The target was the proteasome lid subunit RPN8/RPN11 from Gammaproteobacteria, which contains a Jab1/MPN metalloenzyme (JAMM) motif.

Target sequence: MLSIRAGLLEAMLAQARRDHPLETCGIIAAPLGAKTAERLIAMDNASRSPTFFSFDPRQQLRVWRELDERDEECRVIYHSHTASVAYPSADDVRHAGDPNVHYVIVSTVPHSESPVRSFRIIDNKVTEESIHIVR

Starting nanobody (VHH), numbered sequentially along the chain: QLQLVETGGGLVKPGGSLRLSCVVSGFTNSNATNAWVRQAPGKELEWVSSINTDDGDTYYEDSVKGRFTISTDNAKNTLYLQMSSLKPEDTAVYYCARIEGLYGAYVYWGQGTQVTVSS

Here is the predicted structure of the unmutated complex.
Amino acid sequence: MLSIRAGLLEAMLAQARRDHPLETCGIIAAPLGAKTAERLIAMDNASRSPTFFSFDPRQQLRVWRELDERDEECRVIYHSHTASVAYPSADDVRHAGDPNVHYVIVSTVPHSESPVRSFRIIDNKVTEESIHIVR
Amino acid sequence: QLQLVETGGGLVKPGGSLRLSCVVSGFTNSNATNAWVRQAPGKELEWVSSINTDDGDTYYEDSVKGRFTISTDNAKNTLYLQMSSLKPEDTAVYYCARIEGLYGAYVYWGQGTQVTVSS
Repeated sequence: MLSIRAGLLEAMLAQARRDHPLETCGIIAAPLGAKTAERLIAMDNASRSPTFFSFDPRQQLRVWRELDERDEECRVIYHSHTASVAYPSADDVRHAGDPNVHYVIVSTVPHSESPVRSFRIIDNKVTEESIHIVR
Repeated sequence: QLQLVETGGGLVKPGGSLRLSCVVSGFTNSNATNAWVRQAPGKELEWVSSINTDDGDTYYEDSVKGRFTISTDNAKNTLYLQMSSLKPEDTAVYYCARIEGLYGAYVYWGQGTQVTVSS
């Protein structure tokens, strides 16, 4: 189960729709030991691609240092799919490096029934989990 | 397990040179981005340079282009930063950092080494 602060789901969707047809990406930080992911940090997609994303190392090093200074951790890595459902691709599974991170996929395909979905990716095995909104 | 250890910092006059070294040990993933970042007293962390292990491509912050050179010696698992034409503005703690994985799930930091550029 992934717990996120109210408004963050809408913020991810808004970012993804603004960036369409390019894949958007970012993270959601949580305070260490906290149940709820609280702080959305939009990241530039260094690939600038409609089918792939990557973090710019310059931005990533700055952001991760800020997490350390704020006693936060990266709880969620999210990115968008612009032409498919909100489900991890083979590339997403291959590149998912941290089994403790929640991977959120946002679909910008019109009329998607479930446009935001959360997954755990452990040893190349994908398990979907529910998203719990904390008001 | 994975460790980054910086050496080579010190006091140098303006216009001088230093070579920083970072020994990387305990890694099992050879595909990474290695970087130098710096932090001056009271300032935000500043990315300086990076090098990708897979293609050797290098990147530099604008203020150090033409003065600093990032390189690696894979036989020694060592990352270098050759600094030339040093200015007082280059005074900072310099950290080496390593990002493993394309989605950046693992970020590792060294302890830092002090560089002081003063007359």

All structures and effects on binding described here were computed, not measured.

The first candidate carried Y103F in the binder's CDR3. For predicted binding, this replacement was neutral relative to the starting design, which remained the reference. Y103 had rested against target F53, D92 and H95 and formed a hydrogen bond with D92. Phenylalanine kept the same neighbours but lacked the hydroxyl for that bond, and binder Y95 also lost contact with target R65. The bond to D92 therefore seemed to contribute little.

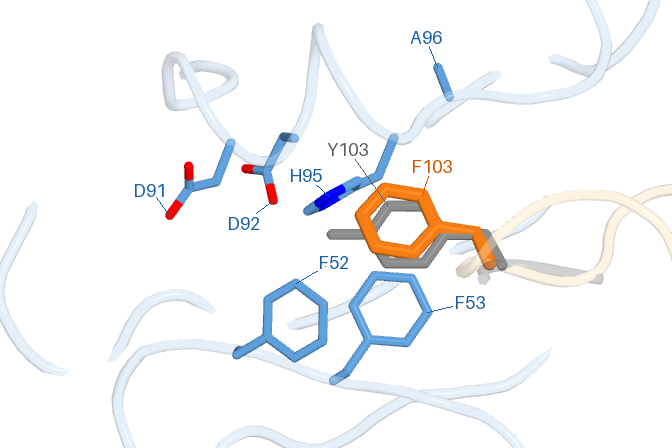
Y103F, with the old side chain in gray, the new one in orange and target residues, including F53, D92 and H95, in blue. Here and below, any dashes link polar atoms that lie close in one sampled model; the text counts only contacts that most of the models share.

The next candidate combined I99N, also in CDR3, with Y103F. It was predicted to bind far worse than the reference and could not be placed reliably on the target. I99 had lain against P57, Q60 and L61 of a target helix. Since Y103F alone was neutral, the likely cause was the introduction of a polar amide at this largely nonpolar contact.

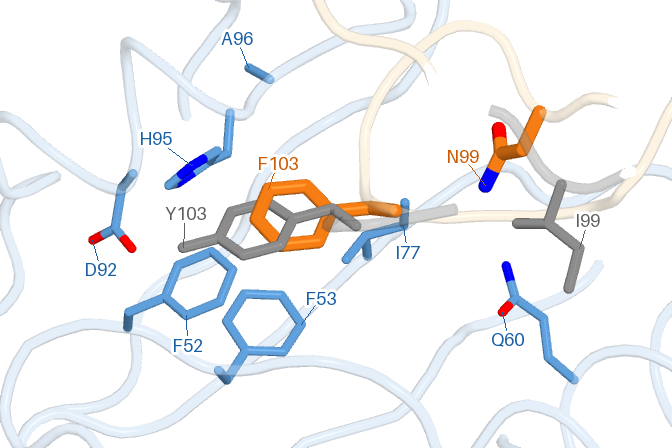
I99N and Y103F, shown with target F53, Q60, I77, D92 and H95.

A105R, applied to CDR3, yielded a much looser predicted binder. The small alanine had sat against target D98. Arginine might in principle pair with that acid, but no dependable model of the complex emerged, which suggested that there was too little room for so long a side chain.

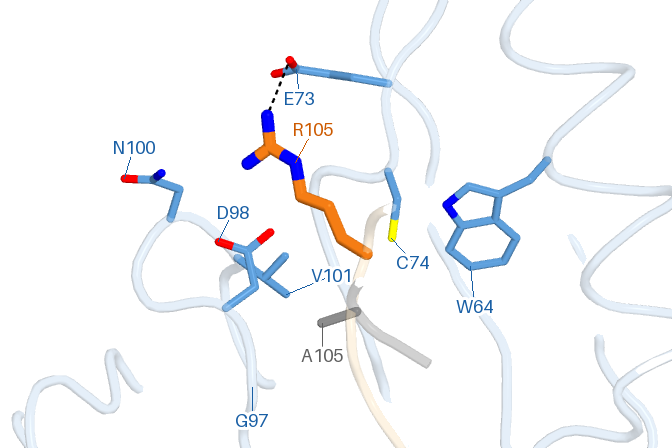
A105R, shown with target W64, E73, C74, D98 and V101.

As far as computed binding was concerned, A35L in CDR1 was strongly detrimental. A35 had only grazed target L61. The leucine variant had no trustworthy binding geometry, so its contacts could not be assessed, but the added bulk may have crowded the helix or the nanobody's own side chains.

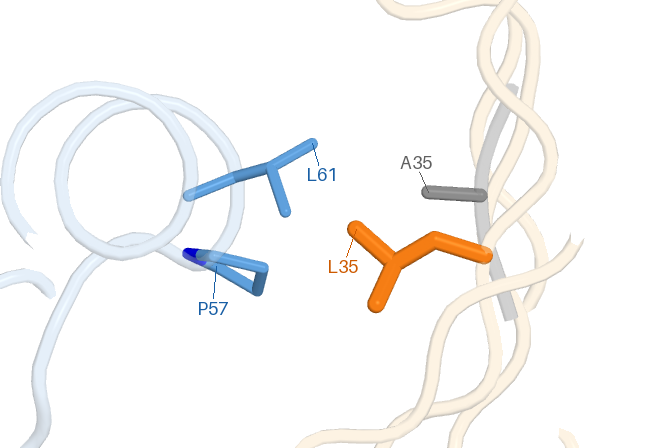
A35L, shown with target P57 and L61.

The I99M variant was predicted to bind far worse than the reference. Methionine preserved the hydrophobic character of the residue facing target P57, Q60 and L61, yet the position of the binder became uncertain. Hydrophobicity alone was apparently insufficient, and the compact, branched shape of isoleucine may have mattered.

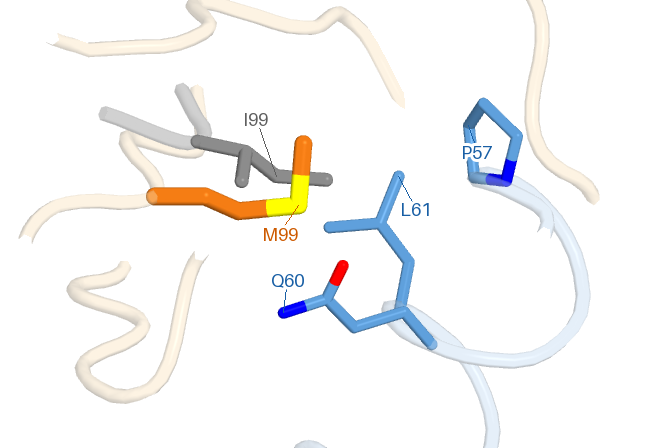
I99M, shown with target P57, Q60 and L61.

Introducing A97Y at the base of CDR3 gave a much weaker binder in the calculations. Like binder A35, A97 had made only marginal contact with target L61, and enlarging it again left no credible complex. Both alanines probably occupied spaces too tight for a large side chain.

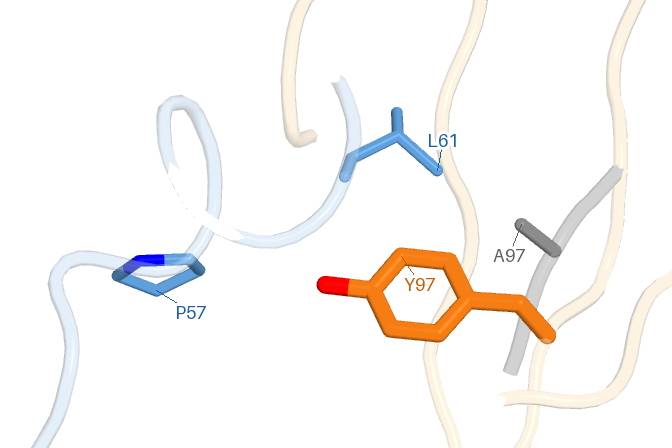
A97Y, shown with target P57 and L61.

In terms of predicted affinity, Y103Q was strongly beneficial, and this candidate became the reference. Glutamine gave up the tyrosine's contacts with target D92, stayed against F53 and H95, reached F52 and formed a hydrogen bond to the F53 backbone. The surrounding loop changed with it. Binder L102 left target H95 and made a backbone-to-backbone hydrogen bond with F55, the backbone of binder A105 bonded to target W64, and binder Y106 switched its hydrogen bond from the target G97 backbone to D98. Binder Y95 lost contact with target R65. The slimmer, flexible amide plausibly let CDR3 settle along the exposed main chain of the target loop spanning F52 to F55.

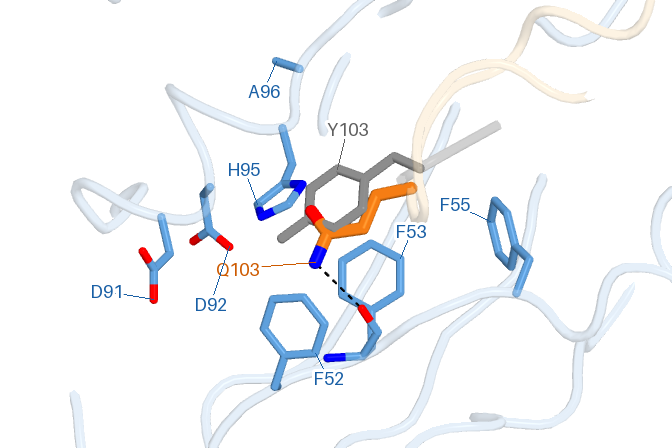
Y103Q, shown with target F52, F53, F55, D92 and H95.

A candidate adding N52D in CDR2 and L102P in CDR3 was predicted to bind about as well as the reference, and neither replacement was retained. Binder position 52 had no stable contact with the target in either form. At position 102, proline touched target H95 where leucine had touched F52, and the backbone bond to F55 persisted. Because proline has no amide hydrogen, that bond presumably used the binder's carbonyl oxygen. Framework W109 gained a hydrogen bond to target D68, with no net benefit to the candidate.

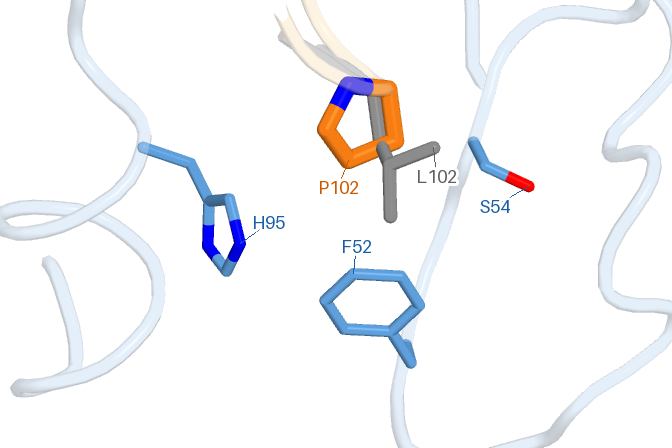
L102P, shown with target F52, S54 and H95.

G104S in CDR3 yielded a tighter predicted binder and joined Y103Q in the reference. Serine kept the backbone hydrogen bond that glycine had made to target Q60, and the differences lay elsewhere. Binder A105 came against target C74, binder Y95 returned to target R65, and binder Y106 moved its hydrogen bond from target D98 back to the G97 backbone. Being less flexible than glycine, serine may have steadied a favorable loop conformation.

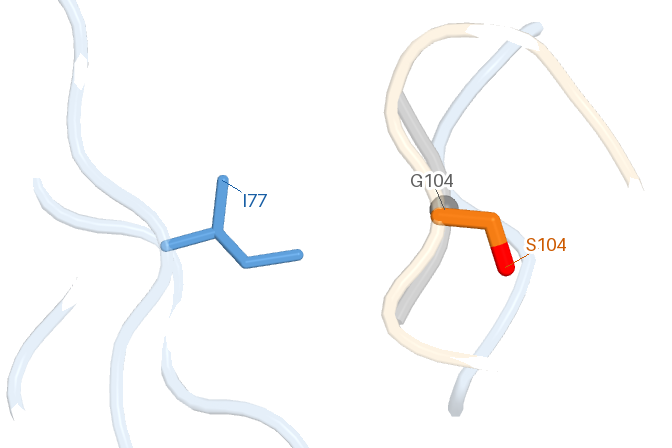
G104S, shown with target I77.

For modelled binding, the combination of T33D in CDR1 and Y106N in CDR3 was neutral, and the reference was unchanged. Aspartate touched target P57 as threonine had. Asparagine preserved the hydrogen bond to the target G97 backbone but lost the ring's packing against G97 and D98. The ring thus appeared dispensable, although opposing effects of the two replacements could not be excluded.

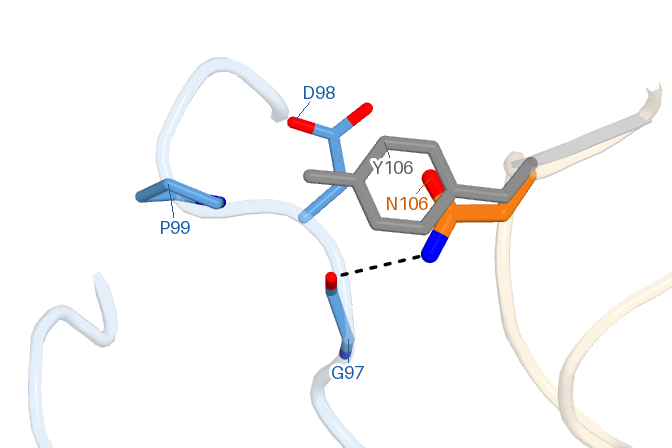
Y106N, shown with target G97, D98 and P99.

The Q103Y variant, which restored tyrosine alongside S104, was predicted to bind far worse. Tyrosine still bonded to the target F53 backbone and lay against F53 and H95. It also regained D92 and used its own backbone to bond to H95 and the target's Y103. However, binder L102 lost its backbone bond to target F55 and shifted onto H95, while binder Y106 lost its hold on target G97. The ring's additional contacts seemed to come at the expense of the rest of the loop.

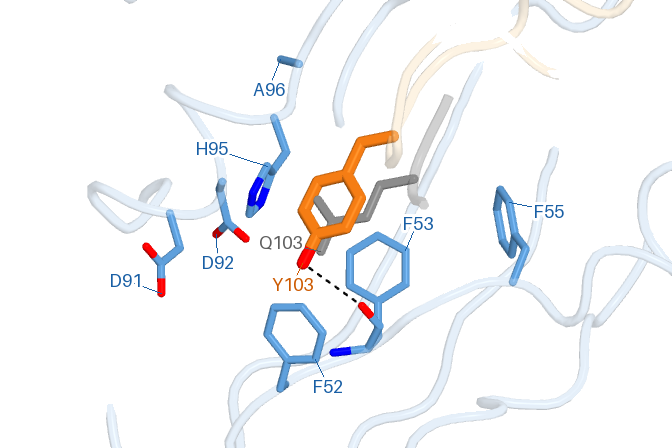
Q103Y, shown with target F53, F55, D92 and H95.

Applying Q103T to the reference produced a much looser binder by computation. Threonine remained against target F53 but bonded to the backbone of H95 instead of that of F53, and it no longer packed against H95. Polarity alone was evidently not enough, and the shorter side chain probably could not span the site as glutamine did.

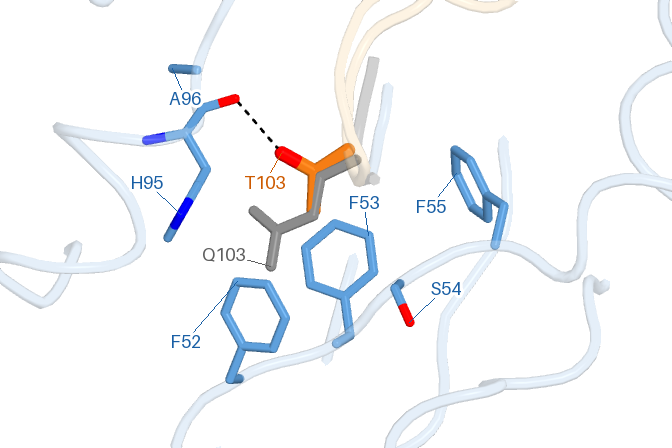
Q103T, shown with target F52, F53, F55 and H95.

Together, I99M and S104N were strongly detrimental to predicted binding. Methionine still met target P57, Q60 and L61, and asparagine added a side-chain hydrogen bond to Q60 while keeping the backbone one. Binder V37 reached target L61, but binder Y95 lost a hydrogen bond to target R65, and binder Y106 exchanged its contacts with target G97 for a bond to D98. The earlier result for I99M alone made methionine a likely contributor, whereas the effect of S104N was not isolated.

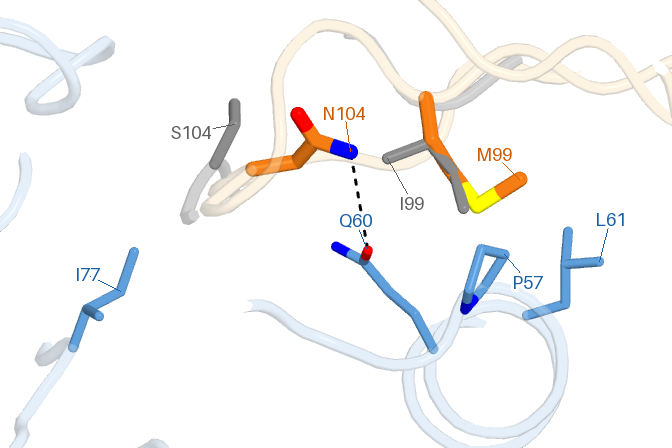
I99M and S104N, shown with target P57, Q60, L61 and I77.

The candidate carrying I99L and Y106W was predicted to bind worse than the reference. Leucine contacted the same target helix residues as isoleucine. Tryptophan stayed against target G97 and D98, with its hydrogen bond directed to D98 rather than the G97 backbone. These similar contacts did not explain the decline, which could not be assigned to either replacement.

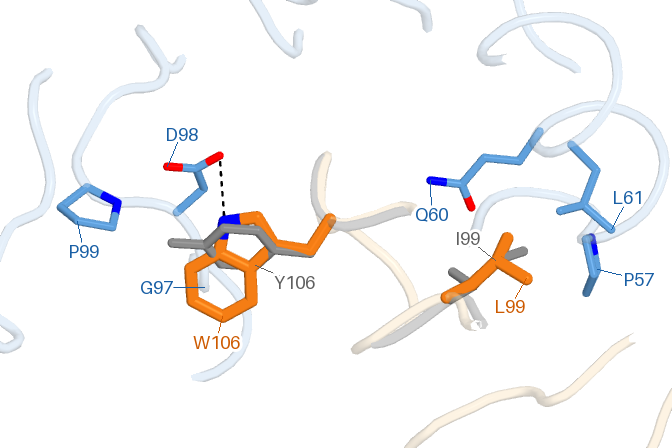
I99L and Y106W, shown with target P57, Q60, L61, G97 and D98.

T33I and Y106A, applied together, yielded a tighter predicted binder, which became the reference. Isoleucine kept the contact with target P57 and offered a wholly nonpolar side chain to the proline ring. Alanine gave up the tyrosine's packing and its bond to target G97, but target D98 now formed hydrogen bonds with the binder's S104 side chain and the backbones of A105 and A106. Removing the ring may have let the loop close around the carboxylate, although neither replacement was examined alone.

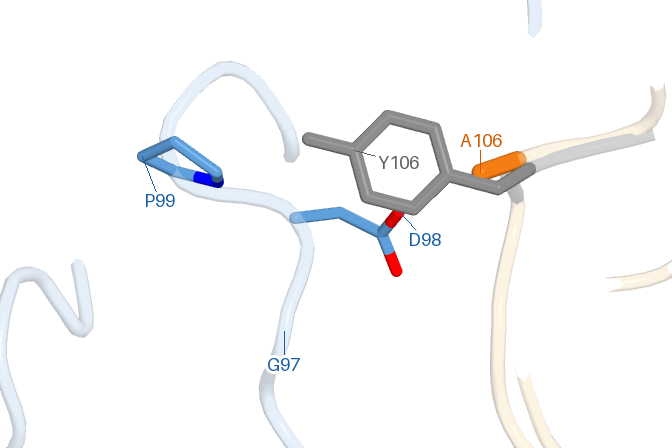
Y106A, shown with target G97, D98 and P99.

With respect to expected binding, Q103M was strongly detrimental and was not retained. Methionine, similar to glutamine in length, lay against target F52, F53 and H95 but lacked the amide that had bonded to the F53 backbone. The backbone bonds from binder L102 to target F55 and from binder A106 to target D98 also disappeared, and new packing between binder A105 and target W64 did not compensate. Of the residues examined at position 103, only glutamine supported the bonds to both F53 and F55, which may account for its advantage.

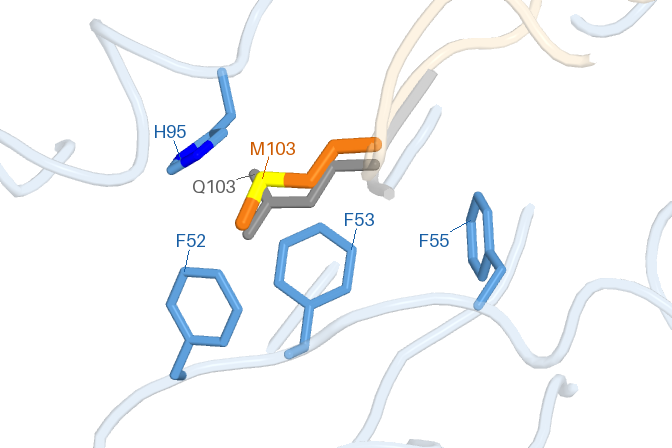
Q103M, shown with target F52, F53, F55 and H95.

The best design overall carried T33I, Y103Q, G104S and Y106A. It was predicted to bind far better than the starting nanobody, and its interface was modelled with confidence.

Final sequence: QLQLVETGGGLVKPGGSLRLSCVVSGFTNSNAINAWVRQAPGKELEWVSSINTDDGDTYYEDSVKGRFTISTDNAKNTLYLQMSSLKPEDTAVYYCARIEGLQSAAVYWGQGTQVTVSS

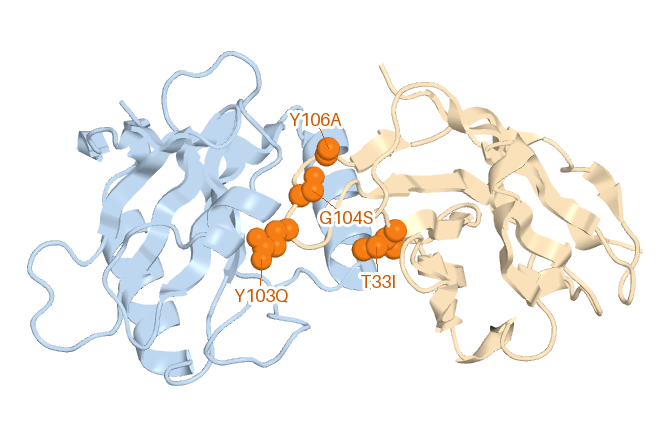
The whole final complex, with the target in pale blue, the binder in pale orange and the side chains that differ from the start as orange spheres.

Against this target, the predictions favored a CDR3 that made extensive use of main-chain hydrogen bonds. Glutamine was preferred at binder position 103, where it bonded to the target F53 backbone while L102 paired with F55. Small residues suited positions 104 to 106, with serine preferred over glycine at 104. In the best design, S104, A105 and A106 gathered around target D98, and the first two also bonded to Q60 and W64, respectively. Against the target helix, the predictions favored isoleucine at binder position 99, while position 33 accepted threonine, aspartate or isoleucine, the last improving the design in combination with A106. Binder V107 and framework L45, W47, Y95 and W109, none of which was varied, covered the helix from R58 to R65 with aliphatic and aromatic side chains.

The predictions argued against bulky residues in place of the binder's alanines at 35, 97 and 105, against methionine at 99, and against aromatic, shorter or nonpolar substitutes for Q103. Asparagine and leucine at 99 also fared poorly, although only in combinations. Additional local contacts were no guarantee of better predicted binding, particularly when the loop lost its hydrogen bonds to the target backbone.